Researcher: The target is a cyanovirin-N domain-containing protein from Mortierella.

Target sequence: MSGNFSQTSNRITLVDGHILSAHCRKANGEWNESKIDLNDFIGNEDGSFEWNGVNFSQTARDTSLLLGDEAKIVADLQSRDQHLKKSTLNLDERITNVDGRLVFGEF

Starting minibinder: MTEKEKEELKSIIKEQKGTINDHDAYMRSRYAYHAKKALEEGEEEFDPAENEEMRELGEIDFNLQKSLRALYKILAAN

Here is the predicted structure of the unmutated complex.
């Protein structure tokens, strides 16, 4: 139910390594530019992306988008022992286009 | 869980996020200090995995993030 924002959005970009920006289609067919700060709800737990965390970008290197059938982020994340581990998170799991706005679904 | 208890939990989550923000800022400051020192000493790159303080700070960050996720799980169950 929630998620799948990329199915109705285009021009999907990542600003400053943590701000997701997209042009999201509204119910009336018009497009709206919307931004959401992934640091508000994505964290880094021992070198892996985790929903319901915060500030993942503060311990990440080389964060980028991987756009295909789904919109994913990829980064090298610092583990608890300070090694870099490559991690990928599918943003379509929890980010939804609600009438042209990007919304995080906590559950 | 009562609505009062839910609001108390949300307040705790907000405080935990604030603590994580403060710790992230401190960890970045300590990284910058060590990285600058390593460069001045002629090292090619600072490796935080070889630095005791950075490892200790990483452990703290891990525990803070894990605790936040646990709080969200409790909130989600209600």
């Amino acid at each position: 139910m929630s998620g799948n924002f990329s199915q109705t959005s285009n021009r999907i970009t990542l600003v400053d390594g943590h701000i997701l920006s997209a042009h999201c289609r509204k119910a009336n067919g018009e497009w709206n530019e919307s931004k959401i700060d992934l640091n508000d709800f994505i964290g880094n737990e021992d070198g892996s992306f985790e929903w319901n965390g915060v500030n993942f970008s503060q311990t990440a290197r080389d964060t980028s988008l991987l756009l295909g059938d789904e919109a994913k982020i990829v980064a090298d994340l610092q583990s608890r022992d300070q090694h870099l581990k490559k991690s990928t998170l599918n943003l379509d799991e929890r980010i939804t286009n609600v009438d042209g706005r990007l919304v995080f679904g906590e559950f | 869980m009562t609505e009062k208890e839910k609001e108390e939990l949300k307040s705790i989550i907000k405080e935990q996020k604030g603590t994580i923000n403060d710790h992230d800022a401190y960890m970045r400051s300590r990284y910058a200090y060590h990285a600058k020192k390593a460069l001045e000493e002629g090292e090619e790159e600072f490796d935080p995995a070889e630095n005791e303080e950075m490892r200790e700070l990483g452990e703290i960050d891990f525990n803070l993030q894990k605790s936040l996720r646990a709080l969200y799980k409790i909130l989600a169950a209600n």

All structures and changes in binding here are computed predictions, not measurements.

The binder's loop residue Ala49 packs against target Gln82 and His83. Hypothetically, would A49E make binding worse or better?

Modeller: Worse, with no reliable pose predicted. A larger, charged side chain may fit this contact poorly.

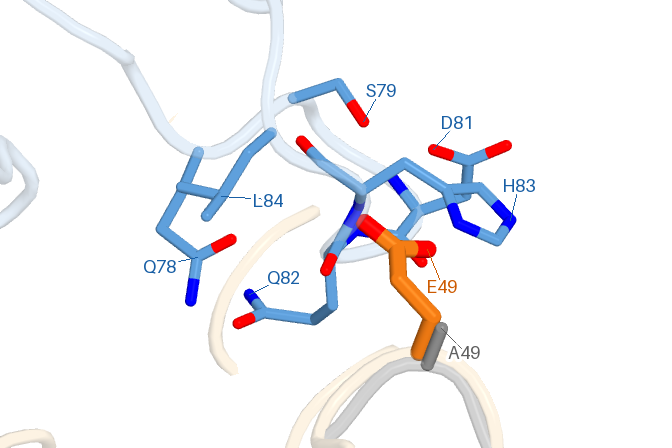
A49E on the earlier pose near target Gln82 and His83, with the old side chain gray, the new orange and target residues blue. Throughout, dashed lines are the polar contacts of just the one model drawn; the text goes by what most predictions agree on, which may be fewer bonds.

Researcher: Binder Gln16 has no steady contact, while Phe62 rests against target Glu45, Asp46 and Arg80. Do Q16L and F62R, together with A49E, tighten or loosen the modelled complex?

Modeller: They loosen it, leaving the pose uncertain. A49E already hurts alone, so the other two cannot be judged.

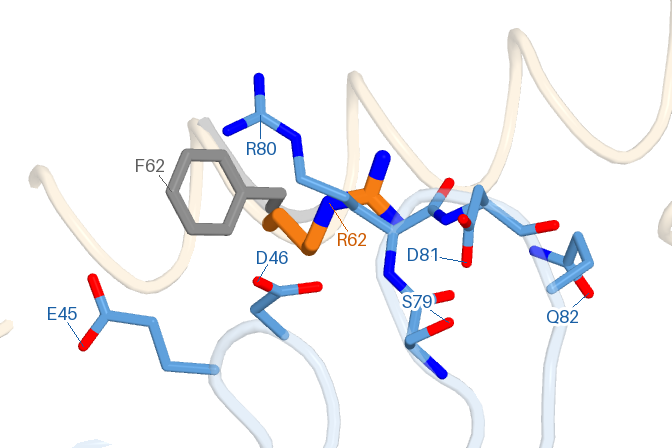
F62R on the earlier pose near target Glu45, Asp46 and Arg80.

Researcher: Asn21, in the binder's first helix, hydrogen-bonds to target Asn55. Is N21S predicted to make it stickier?

Modeller: Yes, stickier, and this becomes the incumbent. Serine keeps the bond, and binder Glu59 gains a backbone-to-backbone hydrogen bond with target Arg80. The shorter side chain may let the binder settle closer.

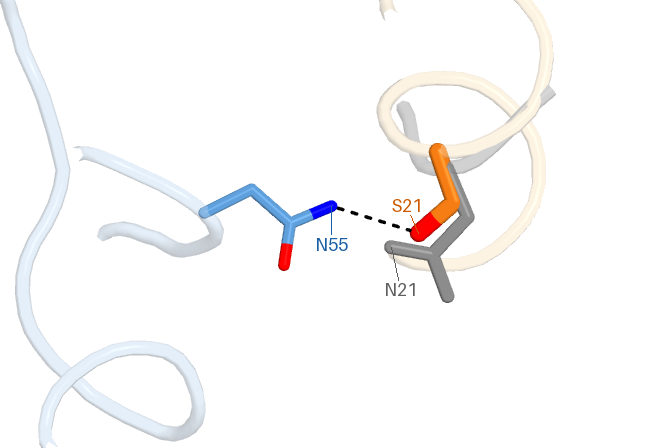
N21S beside target Asn55.

Researcher: Binder Ile20 touches target Val54, Leu68 touches Gly53 and Val54, and Phe62 lies against Glu45, Asp46 and Arg80. Would I20L, F62L and L68M make the binder better?

Modeller: Probably not; it looks far worse, with no dependable pose. All three stay hydrophobic, so shape may matter, but none can be blamed individually.

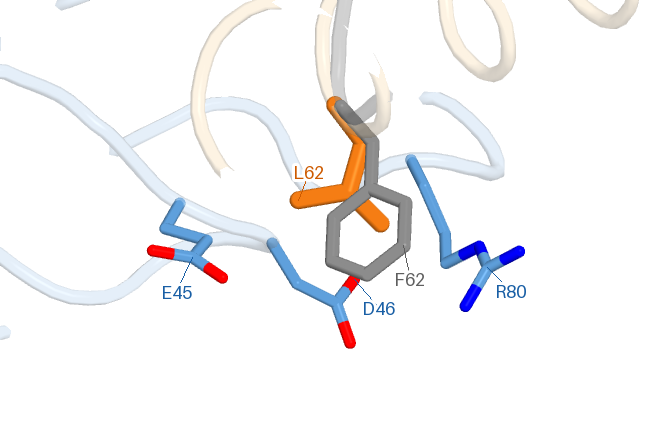
F62L on the earlier pose near target Glu45, Asp46 and Arg80.

Researcher: Pro48, in the binder's loop, rests on target Gln82. True or false: P48T strengthens predicted binding.

Modeller: False; it weakens, and the placement becomes uncertain. Proline's rigid ring may hold the loop in shape for this contact.

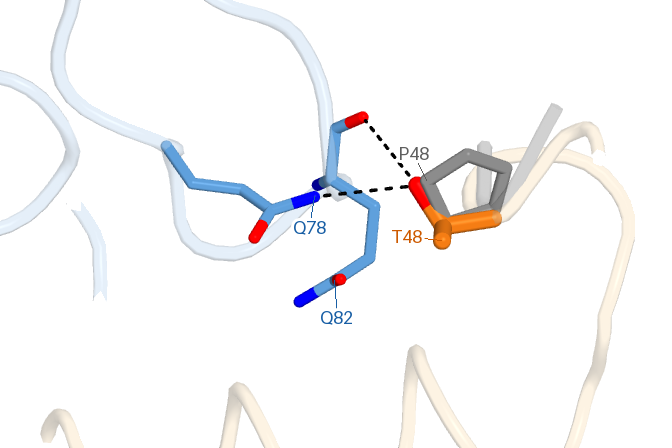
P48T near target Gln78 and Gln82.

Researcher: Binder Ser21 hydrogen-bonds to target Asn55. Up, down or flat: how does S21E affect predicted binding?

Modeller: Down. Glutamate only grazes Asn55, and binder Lys66 loses touch with target Glu45. The position seems to suit a short polar side chain.

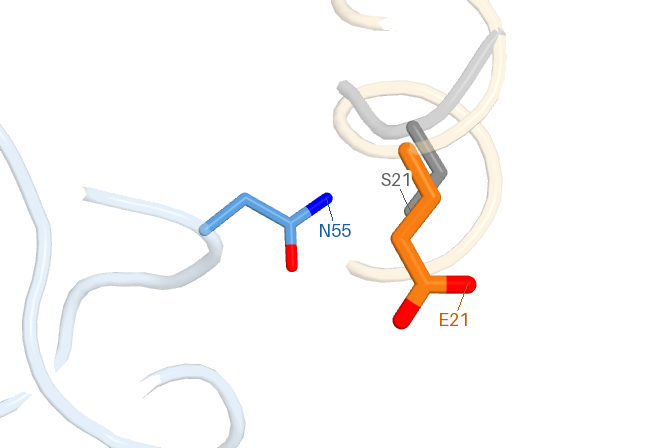
S21E beside target Asn55.

Researcher: Tyr31, in the binder's first helix, hydrogen-bonds to target Arg61. Hypothetically, would Y31E make binding worse or better?

Modeller: Better, so it is carried forward. Glutamate forms a salt bridge with Arg61, and the charge pairing plausibly outweighs the loss of binder Lys66's contact with target Glu45.

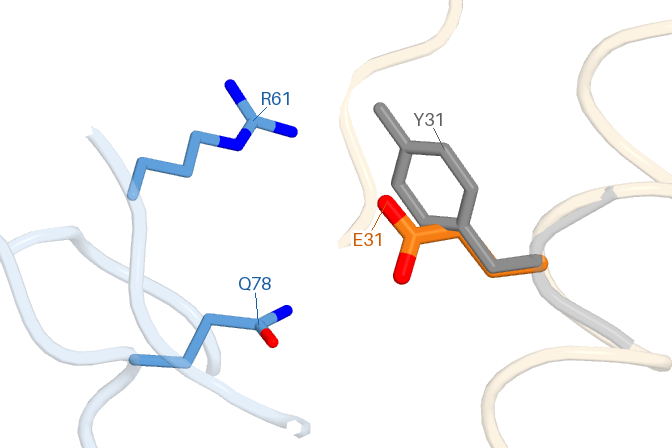
Y31E near target Arg61 and Gln78.

Researcher: Binder Ala49 sits against target Gln82 and His83. Does A49P tighten or loosen the modelled complex?

Modeller: It loosens it. Both contacts survive, but binder Ser21 loses its bond to target Asn55. Proline's backbone constraint may shift how the binder sits.

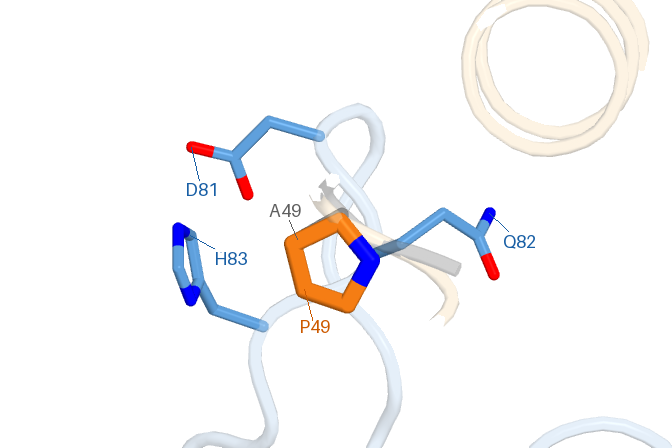
A49P near target Asp81, Gln82 and His83.

Researcher: Binder Glu31 pairs with target Arg61. In the second helix, Asp61 brushes target Asn44, and Phe62 meets Glu45, Asp46 and Arg80. Are E31M, D61Q and F62Y predicted to make the binder stickier?

Modeller: Yes, far stickier, and all three are kept. Binder Gln61 hydrogen-bonds to Asn44's backbone, Tyr62 retains the ring's contacts, and Gln65 gains contact with target Glu45. Met31 gives up the salt bridge and only skims target Gln78 and Gln82, while Ser21's bond to Asn55 disappears. Removing negative charge near the target's acidic patch may help, but the credit cannot be divided.

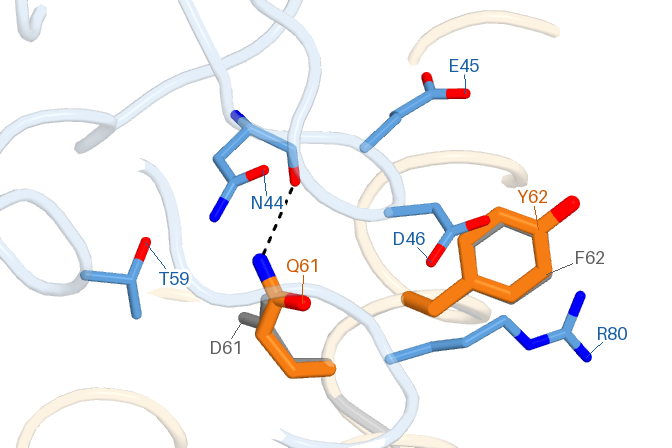
F62Y and D61Q near target Asn44, Glu45, Asp46 and Arg80.

Researcher: Asp24, in the binder's first helix, leans on target Gln58. Would D24N make the binder better?

Modeller: Probably not; it looks worse. Asparagine adds a hydrogen bond to Gln58, but binder Arg28 loses its own, and Gln65 loses contact with target Glu45. The exchange appears unfavorable.

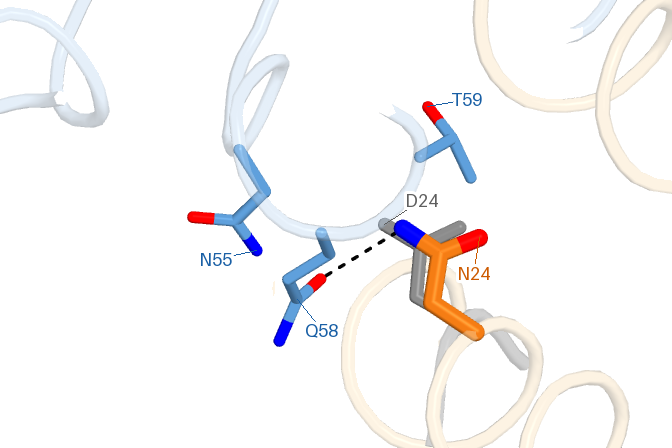
D24N near target Asn55, Gln58 and Thr59.

Researcher: Binder Lys17 touches target Val54, Tyr72 touches Asn52, and Gln65 contacts Glu45 and hydrogen-bonds to Val54's backbone. True or false: K17L, Q65L and Y72K strengthen predicted binding.

Modeller: False; it gets much weaker, with no trustworthy pose. Leucine cannot make Gln65's hydrogen bond, though any of the three could contribute.

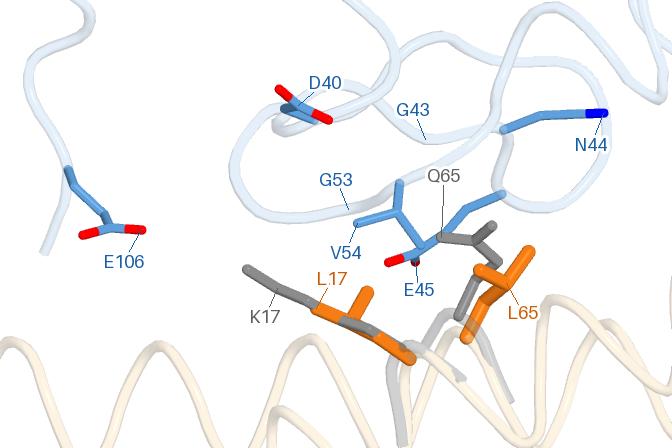
Q65L and K17L on the earlier pose near target Asp40, Glu45 and Val54.

Researcher: Binder Asp24 leans on target Gln58, Asn63 has no regular partner, and Leu68 covers Gly53 and Val54. Up, down or flat: how do D24N, N63Q and L68Q affect predicted binding?

Modeller: Up, giving a new incumbent. Asn24 hydrogen-bonds to Gln58 and touches Thr59, Gln63 grazes Arg80, and Gln68 stays against Val54. Binder Lys17 gains a salt bridge to target Asp40 and a backbone hydrogen bond to Asn55, while Arg28 loses Gln58 and Gln61 loses its Asn44 bond. Since D24N alone is worse, the gain presumably needs at least one of its companions.

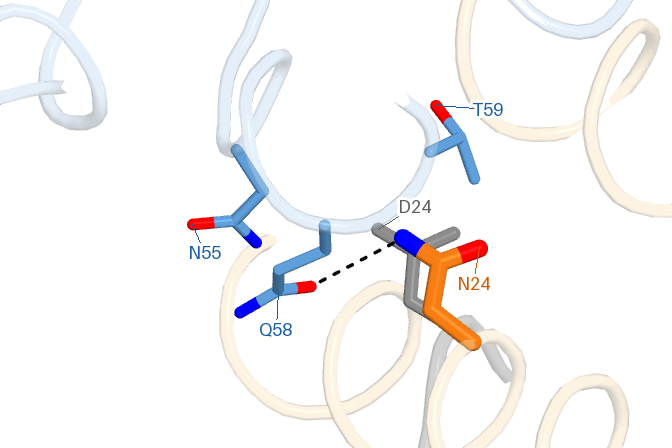
D24N near target Asn55, Gln58 and Thr59.

Researcher: Binder Gln65 hydrogen-bonds to the backbone of target Val54. Hypothetically, would Q65L alone make binding worse or better?

Modeller: Far worse, and no clear pose emerges. Leucine probably leaves that backbone group without a partner, which could also explain the earlier mutant containing Q65L.

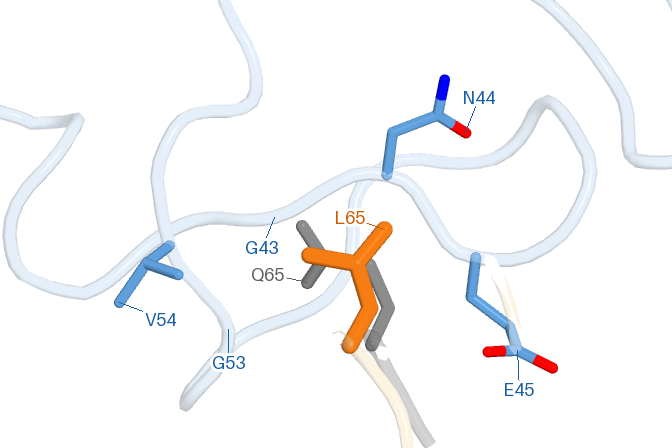
Q65L near target Gly43, Glu45 and Val54.

Researcher: Binder Ala49 meets target Gln82 and His83, Gln65 bonds to Val54's backbone, and Arg69 salt-bridges Glu45 and touches Asn52. Do A49K, Q65E and R69V tighten or loosen the modelled complex?

Modeller: They loosen it. Lys49 keeps its contacts, Glu65 keeps the bond and touches Gly43, and Val69 meets Glu50 and Asn52. Binder Lys66 now pairs with target Glu45, and Gln61 regains its Asn44 bond. Still, losing arginine and adding glutamate near acidic target residues may cost more.

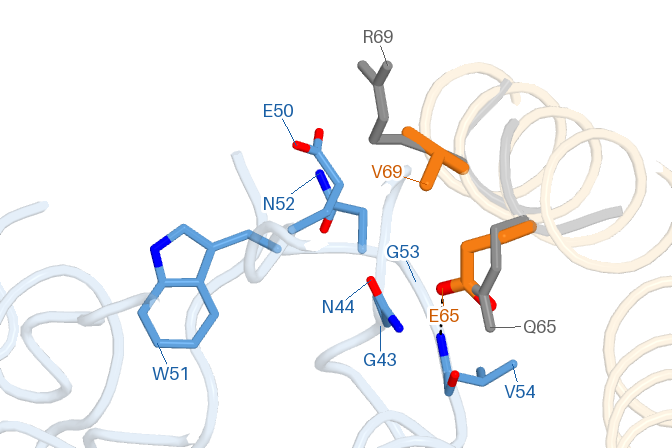
Q65E and R69V near target Gly43, Glu50, Asn52 and Val54.

Researcher: Binder Gly58 skims target Arg80 and Gln82, Tyr62 lies against Glu45, Asp46 and Arg80, and Gln65 bonds to Val54's backbone. Are G58Y, Y62R and Q65K predicted to make the binder stickier?

Modeller: No, far less sticky, with the pose unresolved. Crowding at 58, the lost ring at 62 and the lost amide at 65 are all possible causes.

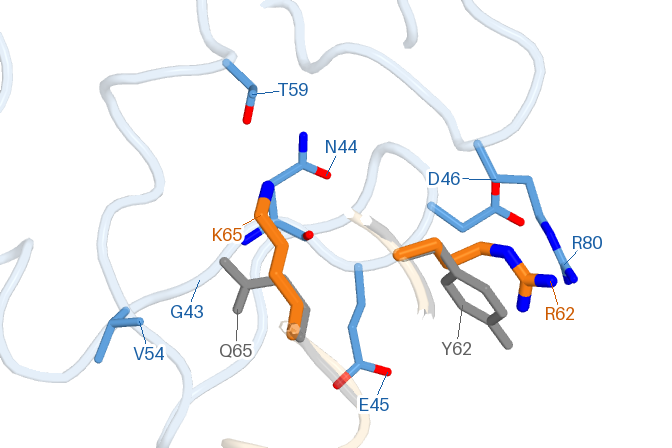
Q65K and Y62R on the earlier pose near target Glu45, Asp46, Val54 and Arg80.

Researcher: Binder Lys17 engages target Asp40, Val54 and Asn55, Ala49 meets Gln82 and His83, and Gln68 touches Val54. Would K17L, A49H and Q68V make the binder better?

Modeller: Probably not; it looks far worse and has no convincing pose. Leucine cannot form the Asp40 salt bridge, but the other mutations may share the blame.

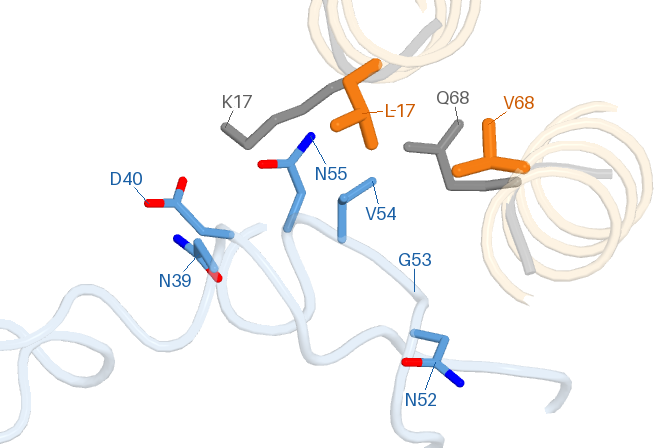
K17L and Q68V on the earlier pose near target Asp40, Val54 and Asn55.

Researcher: Binder Gln68 rests on target Val54. True or false: Q68Y strengthens predicted binding.

Modeller: False; it is essentially unchanged, so the incumbent stays. Tyrosine spreads across Asn52, Gly53 and Val54, and binder Gln61 regains its Asn44 bond, but Lys17 loses packing against Asp40 and a hydrogen bond to Asn55. Gains and losses seem to cancel.

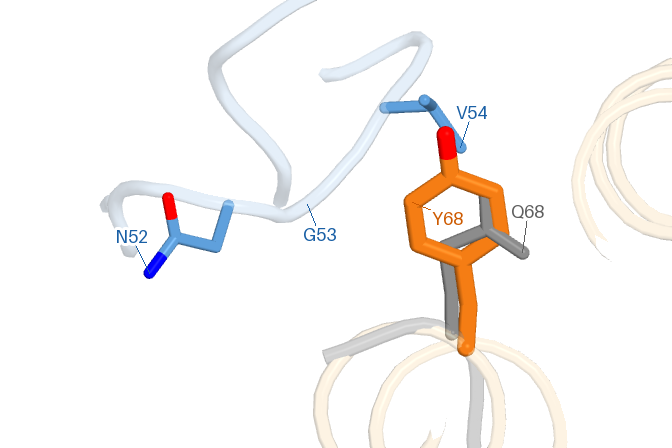
Q68Y near target Asn52, Gly53 and Val54.

Researcher: Binder Pro48 touches target Gln82, Tyr72 touches Asn52, and Ala76 has no lasting contact. Up, down or flat: how do P48Q, Y72E and A76I affect predicted binding?

Modeller: Sharply down, with no reliable placement. Two rings that contact the target disappear together, so the cause is unclear.

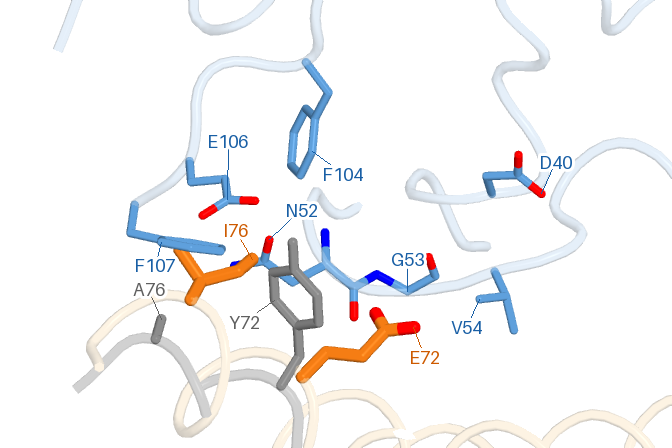
Y72E and A76I on the earlier pose near target Asn52, Val54 and Phe107.

Researcher: Which design is best overall, and what does this target want?

Modeller: The incumbent, carrying N21S, D24N, Y31M, D61Q, F62Y, N63Q and L68Q, has a confidently modelled interface and is predicted to bind far better than the start.

Final sequence: MTEKEKEELKSIIKEQKGTISDHNAYMRSRMAYHAKKALEEGEEEFDPAENEEMRELGEIQYQLQKSQRALYKILAAN

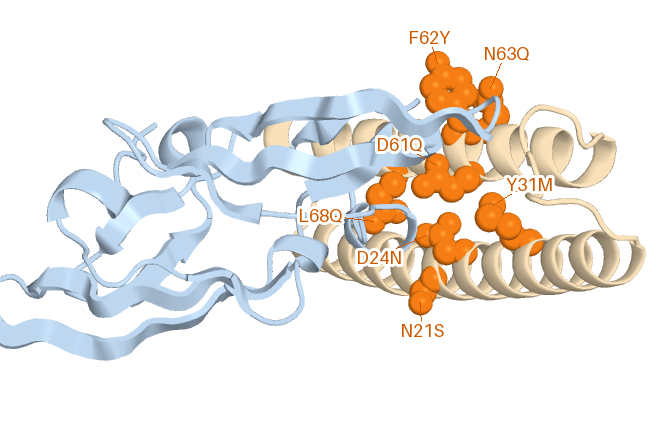
The final complex, with the target pale blue, the binder pale orange and changed side chains as orange spheres.

The predictions favor glutamine at binder position 65, hydrogen-bonding to target Val54's backbone. Around it, they favor an aromatic ring at 62 against Glu45, Asp46 and Arg80, and opposite charges facing each other: binder Lys17 with Asp40, Arg69 with Glu45, and Glu59 with Arg80. These rest on contacts and combined mutations, so they are less certain.

In the first helix, short polar Ser21 and Asn24 bond to target Gln58, though Asn24 is favored only in combination. Binder Ile20 and Gln68 cover target Val54, with tyrosine equally acceptable at 68, and Tyr72 rests on Asn52. Binder Pro48, Ala49 and Met54 hold the target's Gln82 region.

The predictions disfavor leucine at 65, glutamate at 21, and the tested replacements for the loop's proline and alanine.